Antibody side chains at the surface of a Sulfuricurvum endonuclease

The target is an endonuclease from Sulfuricurvum, or possibly one domain of it. Its binding site combines exposed strands with a neighbouring helix, offering backbone hydrogen bonds, hydrophobic patches and an acidic side chain.

Target sequence: MKSSEKAYTLYILKCSDDTYYTGIAVDIEKRLNEHNTSEKGAKYTRSRRPVILMYSETCTDKSTALKRELAIKRMKRAQKEALWTCG

The binder is an antibody Fv with a heavy chain (HC) and a light chain (LC).

Starting design: VH: QVQLQQSGPRLVRPSQTLSLTCAISGDSVDKPDVAWSWIRQSPSRGLEWLGRTYYYKKWQNDYAVSVKSRITVNPDTSRNQFTLQLNSVTPEDTALYYCARGLQVQGRPGVLGLKYWGQGTLVTVSS VL: QSALTQPASVSGSPGQSITISCTGTSSDGVNWNGVNWYQQHPDKAPKVLLYEVIPRLSGVSSRFSGSKSGNTASLTISGLQAEDQADYHCSSSTSSNSIVFGGGTKLTVL

Computed backbone of the complex, before any changes:
Amino acid sequence: MKSSEKAYTLYILKCSDDTYYTGIAVDIEKRLNEHNTSEKGAKYTRSRRPVILMYSETCTDKSTALKRELAIKRMKRAQKEALWTCG
Amino acid sequence: QVQLQQSGPRLVRPSQTLSLTCAISGDSVDKPDVAWSWIRQSPSRGLEWLGRTYYYKKWQNDYAVSVKSRITVNPDTSRNQFTLQLNSVTPEDTALYYCARGLQVQGRPGVLGLKYWGQGTLVTVSS
Amino acid sequence: QSALTQPASVSGSPGQSITISCTGTSSDGVNWNGVNWYQQHPDKAPKVLLYEVIPRLSGVSSRFSGSKSGNTASLTISGLQAEDQADYHCSSSTSSNSIVFGGGTKLTVL
């Protein structure tokens, strides 16, 4: 089911190999659990467990979340880290 | 499904220690990326977050400044629960006490809300 | 006193829109991008409505929306209904890693 009313969470995980993974989800807690424990997790994170949640932000709809995800994936590591180290 | 069940005495004498337990089902107290909090509610102060415990590399605690000298929140992995101890209570500690779980975001702590709550325990502090 | 100030009460008629404010000061260290809103019916635990200022939970009506400006976050309820009568609390984190709540707002549906 797709609805323009559903908010999406953009998130960044830190993987066990110290790399970052960026994704979007409607239910961040369910998705994080999938990344850490189930076959429904992403291939990248399944081989790099455990992963931890470093950053999240809420987007008003899926289109906004996807644009934000792409923008973050293009960032250098220091730019991603600035998302949570600036107060 | 995550459920939190509270237990503990409802009457505590002044100067004693208030102790409450929050039993967890559908989750583990040492689950990564979650934090286990105690909150209280009174007519005069509304909702007041007291403290939390969570596991990140080792067990961590954060406590509200107002109670920091008197509070301890401990996990118990063998019983899958966590506890509140509040020392030297006064009648001002009379409140409805809640346990709660929320996601703990390591890069930006405390930004996500508390999704799962216990049923509440009204604790009266009086002689 | 609470670091976050809310009006003690607000009221509205069915079908109207109402807004509940949550205001702090710049010295409080409040994370204004991370303000959460809770609804609390009598004799019930609070229920989270909004993570941050934007709705993101399944099952929360699109009638609930959030916004922020400066040191103020706002919850707007449109199309007010009888079941919206409840207490509403804002919450966020501080620079000292504490969670703070606003004083709460009692919403009366007339």

Structures and binding effects here are computed, not measured, and may be mistaken. Numbering runs sequentially along each chain, and residues without an HC or LC label belong to the target.

At the start, CDR-H3 pairs its backbone with L53 and M54 and also reaches helix residues I28 and E29. CDR-H1 and CDR-H2 meet around I52, while CDR-L2 covers A7, T58 and T60. Each mutant is built on, and compared with, the best design so far, called the working design.

1. LC E52Q + LC P55L is predicted to be very harmful. Originally LC E52 hydrogen-bonds to T58, including its backbone, and LC P55 only grazes A7 and T58. The mutant cannot be placed reliably on the target, so its contacts are unknown, and this pair alone cannot show which mutation is responsible.

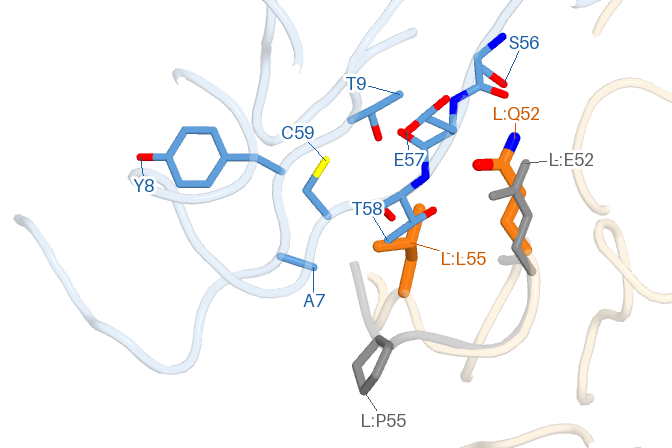
LC E52Q + LC P55L laid onto the earlier pose, with old side chains gray, new ones orange and target residues, including A7 and T58, blue. Dashes in these pictures mark polar contacts in a single prediction; some don't hold up in repeat predictions, and the text doesn't count them.

2. With LC I54S, predicted affinity falls sharply. The isoleucine rests against A7, T58 and T60, whereas the serine mutant has no dependable bound structure. Alanine and threonine both present methyl groups, which a small polar serine probably covers poorly.

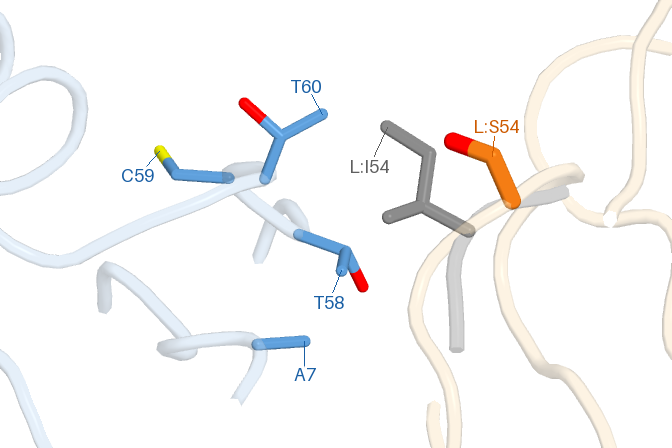
LC I54S laid onto the earlier pose beside A7, T58 and T60.

3. LC P55M is predicted to be helpful and becomes the working design. Where proline only brushes the surface, methionine packs against A7, plausibly because its flexible nonpolar chain reaches farther. The antibody also shifts: HC P32 meets T37 and HC Y56 meets P50 and V51, while LC I54 leaves T60. The benefit may therefore extend beyond the mutated position.

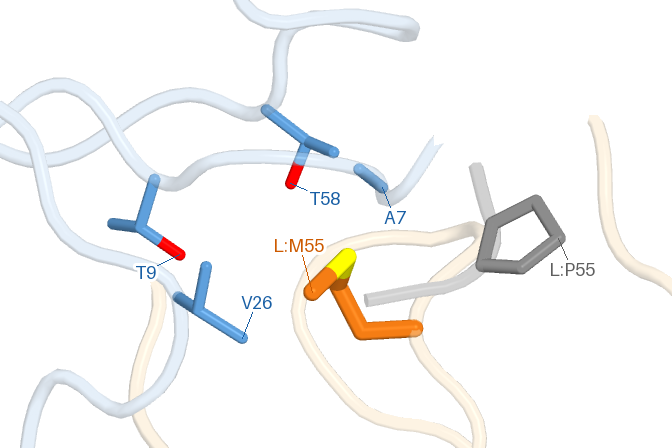
LC P55M with A7, T9, V26 and T58.

4. LC E52Q alone makes predicted affinity fall steeply. In the working design the glutamate hydrogen-bonds to T9, S56 and T58; with glutamine, no convincing complex emerges. The side chains are similar in size, but the amide removes the charge and replaces an acceptor with a donor, which may mismatch this cluster of hydroxyl groups.

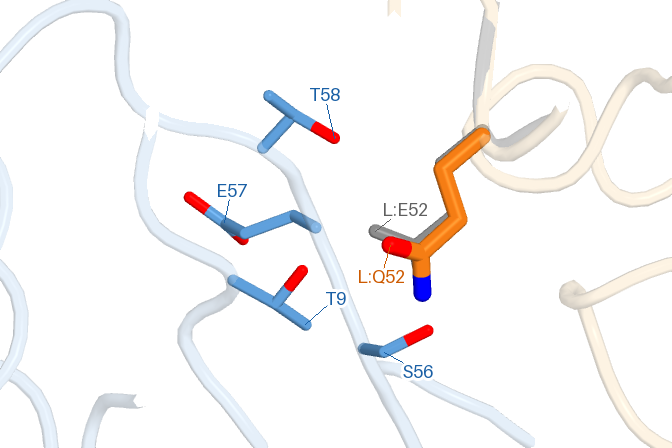
LC E52Q laid onto the earlier pose near T9, S56 and T58.

5. HC D33E is predicted to be harmful. Aspartate lies against L32 and N33 and hydrogen-bonds to the latter. Glutamate keeps L32 but bonds to N36 instead. Nearby, HC P32 trades T37 for P50, and HC Y56 loses P50 and V51, suggesting that the extra methylene disturbs the fit of neighbouring loops.

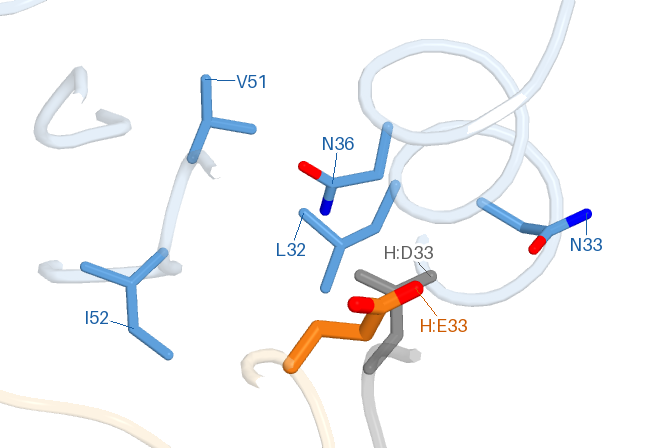
HC D33E with target residues L32, N33 and N36.

6. Predicted affinity falls a long way with HC K115N. The lysine forms a salt bridge with E29, and the mutant has no trustworthy placement. Asparagine is shorter and neutral, so loss of that charge pair is the likely cause.

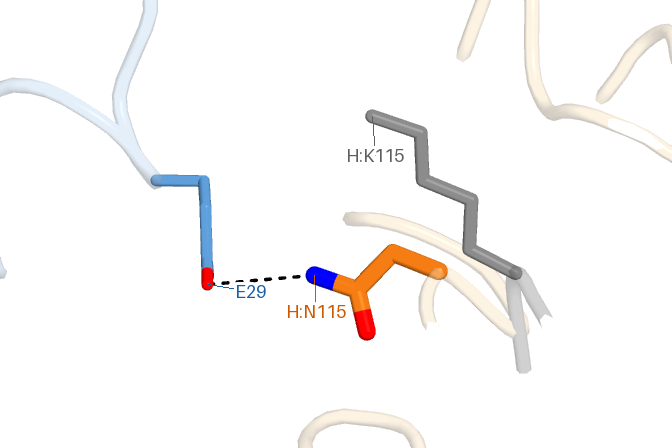
HC K115N with E29.

7. With HC Q104L + LC E52L, predicted affinity rises, and both mutations are carried forward. HC L104 packs against I52, as the glutamine does, and may suit that hydrophobic partner better. LC L52 gives up the side-chain hydrogen bonds but rests on S56 and keeps a backbone bond to T58. Elsewhere, HC V105 gains M54 and HC R101 loses its salt bridge to E29. Neither mutation can be credited alone, but a charge at LC 52 is evidently dispensable in this setting.

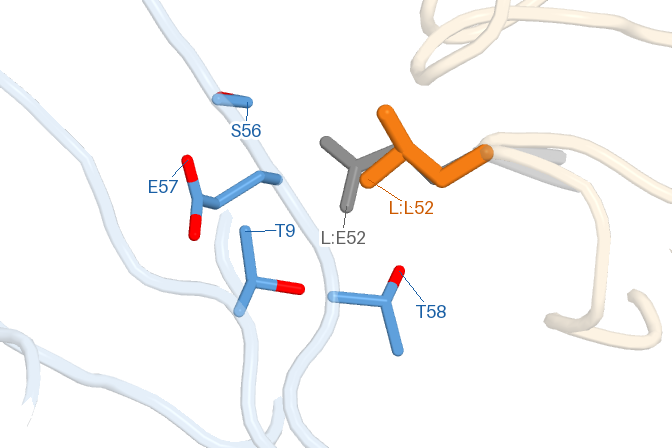
LC E52L with T9, S56, E57 and T58.

8. HC Y56F + LC S95Q is predicted to be harmless but brings no gain, so the working design stands. Phenylalanine preserves the ring's packing against P50, V51 and I52 while losing the hydrogen bond to the P50 backbone. LC 95 stays at the fringe near C86. The tyrosine hydroxyl seems expendable, unless the second mutation compensates for it.

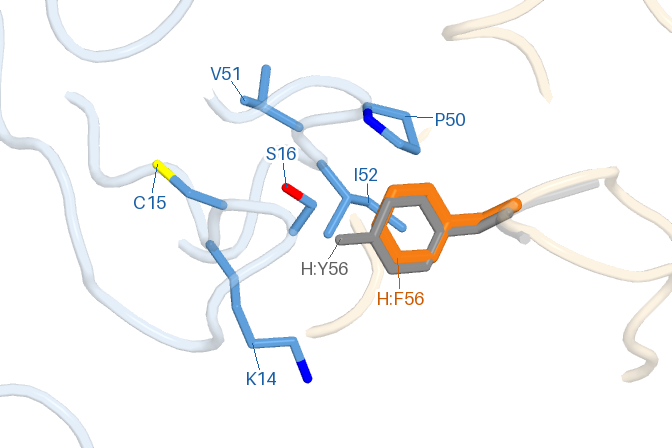
HC Y56F with P50, V51 and I52.

9. Predicted affinity falls with HC L104M + LC M55G. At HC 104, packing against I52 gives way to a faint touch on L53. At LC 55, glycine scarcely reaches A7 and T58, which methionine covers. Both positions lose packing, so either could be responsible, and the return of the salt bridge between HC R101 and E29 does not make up the difference.

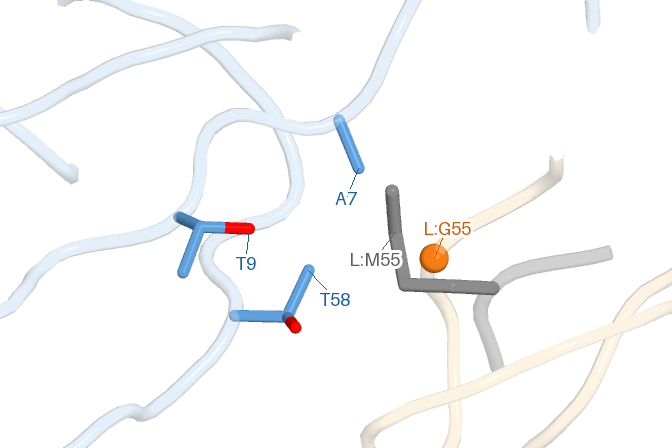
LC M55G with A7, T9 and T58.

10. HC L103W is predicted to be strongly harmful. Leucine sits against E29 on the helix, and no reliable arrangement is found for the tryptophan mutant. Its large, rigid indole probably needs more room than the helix face allows.

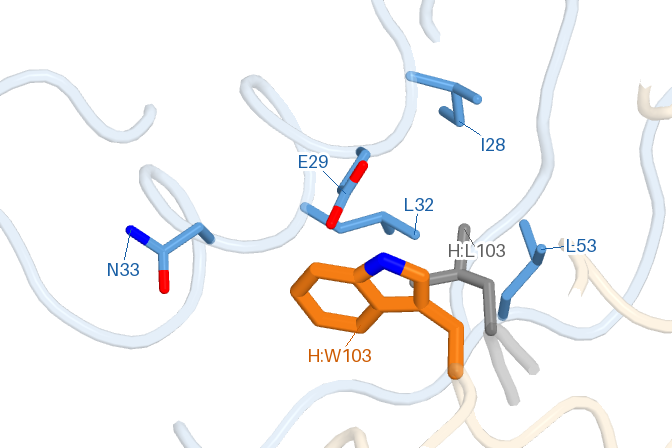
HC L103W with I28, E29, L32 and L53.

11. HC Y56V brings a large fall in predicted affinity. Tyrosine spans P50, V51 and I52 and bonds to the P50 backbone, whereas valine hardly reaches I52. The antibody moves, with HC K57 leaving S16 and HC L104 leaving I52. Read alongside the tolerated phenylalanine, this suggests that the reach and broad face of the ring matter, and that hydrophobicity alone is insufficient.

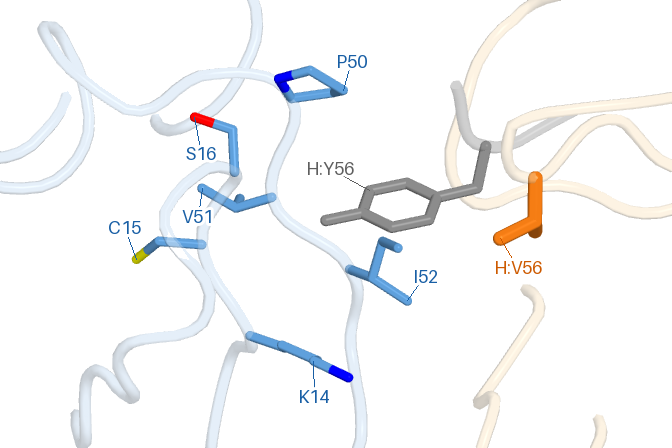
HC Y56V with S16, P50, V51 and I52.

12. HC R108F + HC L112W is predicted to be severely harmful. In the working design, HC R108 lies against W84 and HC L112 against I28. The mutant's position is too uncertain for its contacts to be read. The new rings may crowd or reshape CDR-H3, but their effects cannot be separated.

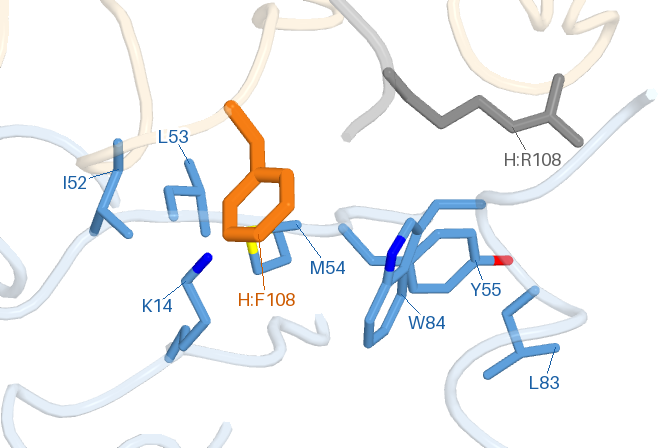
HC R108F laid onto the earlier pose near M54, Y55 and W84.

13. Predicted affinity rises with HC D33N, which joins the working design. Aspartate at this stage touches L32 and hydrogen-bonds to N36. Asparagine keeps L32, adds I52 and bonds to the backbone of V51 and L53. An amide both donates and accepts hydrogen bonds, which probably suits an exposed strand edge better than either acid does. HC R101 also regains E29 and HC V105 reaches Y55, although HC Y56 loses P50 and V51.

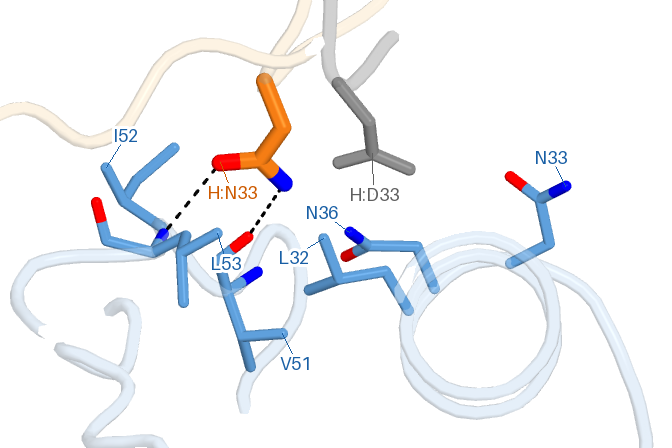
HC D33N with L32, N36, V51, I52 and L53.

14. HC G110R + LC L52E is predicted to be helpful, and both are kept. Glycine at HC 110 has no lasting contact, while arginine reaches the S56 backbone with a hydrogen bond. The restored LC E52 packs against S56 and T58, as leucine does, and adds its own bond to S56. HC R108 exchanges backbone bonds with M54 and S56 for a bond to the G87 backbone. The new polar contacts at S56 may explain the gain, though each mutation's share is unknown.

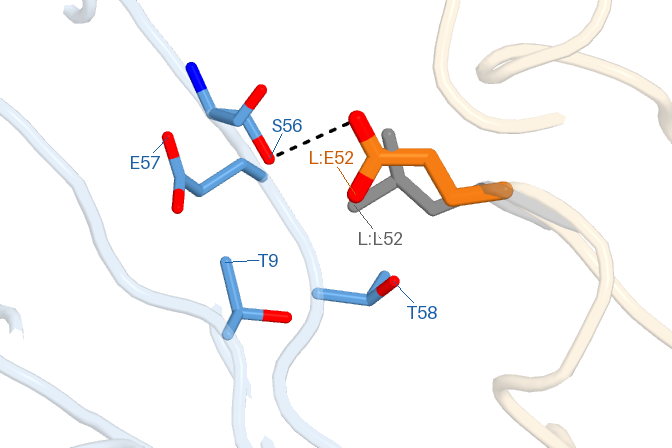
LC L52E with T9, S56, E57 and T58.

15. With HC Q106R + LC M55K, predicted affinity holds about level, and neither is adopted. Arginine retains the glutamine's packing against I52 and its backbone pairing with L53. Lysine still covers A7 and T58, losing Y8 but bonding to the backbone of A7 and V26. Its long aliphatic stem may stand in for methionine.

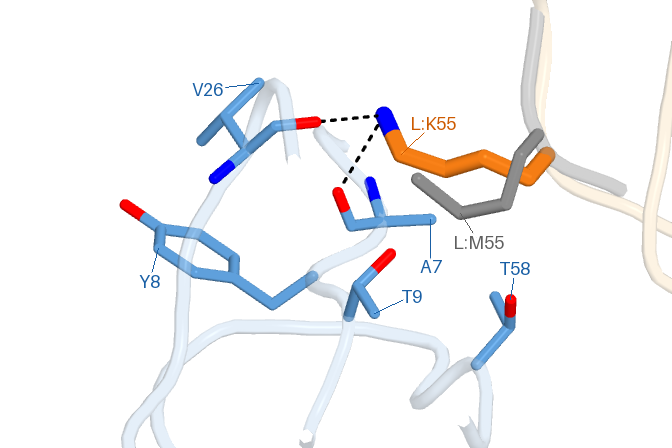
LC M55K with A7, Y8, V26 and T58.

16. HC Q106R alone is predicted to be harmless, with no advantage, and the working design is unchanged. The I52 contact and the backbone bond to L53 persist, and added packing against M54 makes no evident difference. This position probably contributes largely through its main chain.

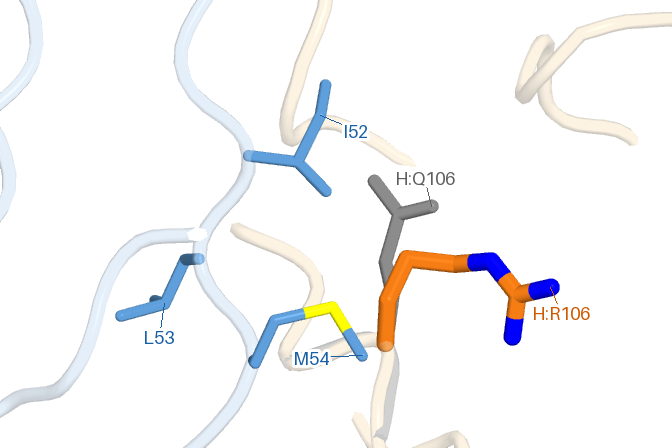
HC Q106R with I52, L53 and M54.

17. HC P32W + HC Y116R leaves predicted affinity essentially unchanged and is not retained. Tryptophan settles against P50 and I52, where proline only skims N36 and I52. At HC 116, a marginal touch on E29 disappears. The contacts do not explain why the extra packing yields no net benefit.

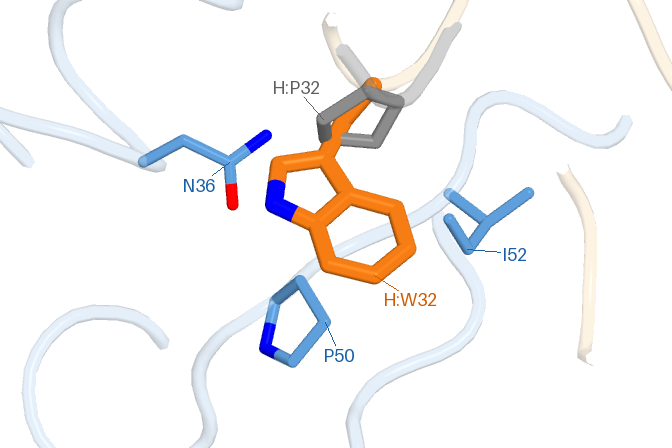
HC P32W with N36, P50 and I52.

The best design overall is mutant 14, whose predicted affinity is far above that of the start and whose interface is modelled with confidence. It carries HC D33N + HC Q104L + HC G110R + LC P55M, with the original glutamate back at LC 52.

Final design: VH: QVQLQQSGPRLVRPSQTLSLTCAISGDSVDKPNVAWSWIRQSPSRGLEWLGRTYYYKKWQNDYAVSVKSRITVNPDTSRNQFTLQLNSVTPEDTALYYCARGLLVQGRPRVLGLKYWGQGTLVTVSS VL: QSALTQPASVSGSPGQSITISCTGTSSDGVNWNGVNWYQQHPDKAPKVLLYEVIMRLSGVSSRFSGSKSGNTASLTISGLQAEDQADYHCSSSTSSNSIVFGGGTKLTVL

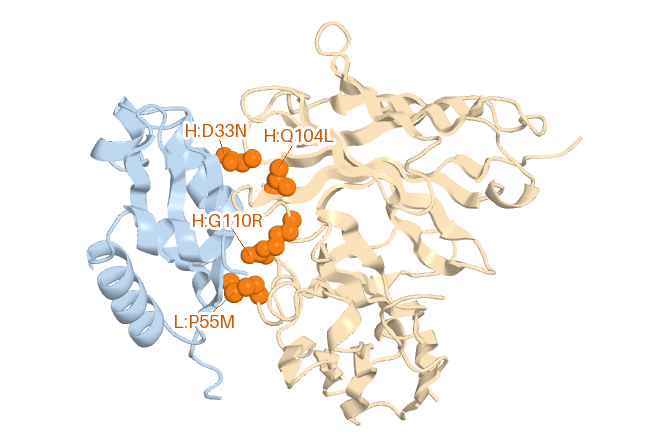
The whole final complex, with the target pale blue, the binder pale orange and side chains that differ from the start as orange spheres.

The predictions favor a binder that satisfies this target's exposed strand backbone and covers the nonpolar side chains beside it. HC Q106 and HC G107 pair with L53 and M54 through their main chains, while a short amide at HC 33 bonds to V51 and L53. HC V105 and an aromatic ring at HC 56 supply the surrounding packing. Leucine at HC 104 and arginine at HC 110 are also favored, though only as members of paired changes.

At the helix, the favored design meets E29 with the positive charges of HC K115 and HC R101 and keeps a moderately sized leucine at HC 103. Around A7 and T58, it uses isoleucine at LC 54 and a long side chain such as methionine at LC 55. LC 52 accommodates glutamate, or leucine in the one combination tried, but not glutamine.

The predictions argue against shrinking HC 56 or LC 54, replacing the lysine at HC 115 with a short neutral residue, placing an acid at HC 33, or adding bulky aromatics at HC 103 or at HC 108 and HC 112 together.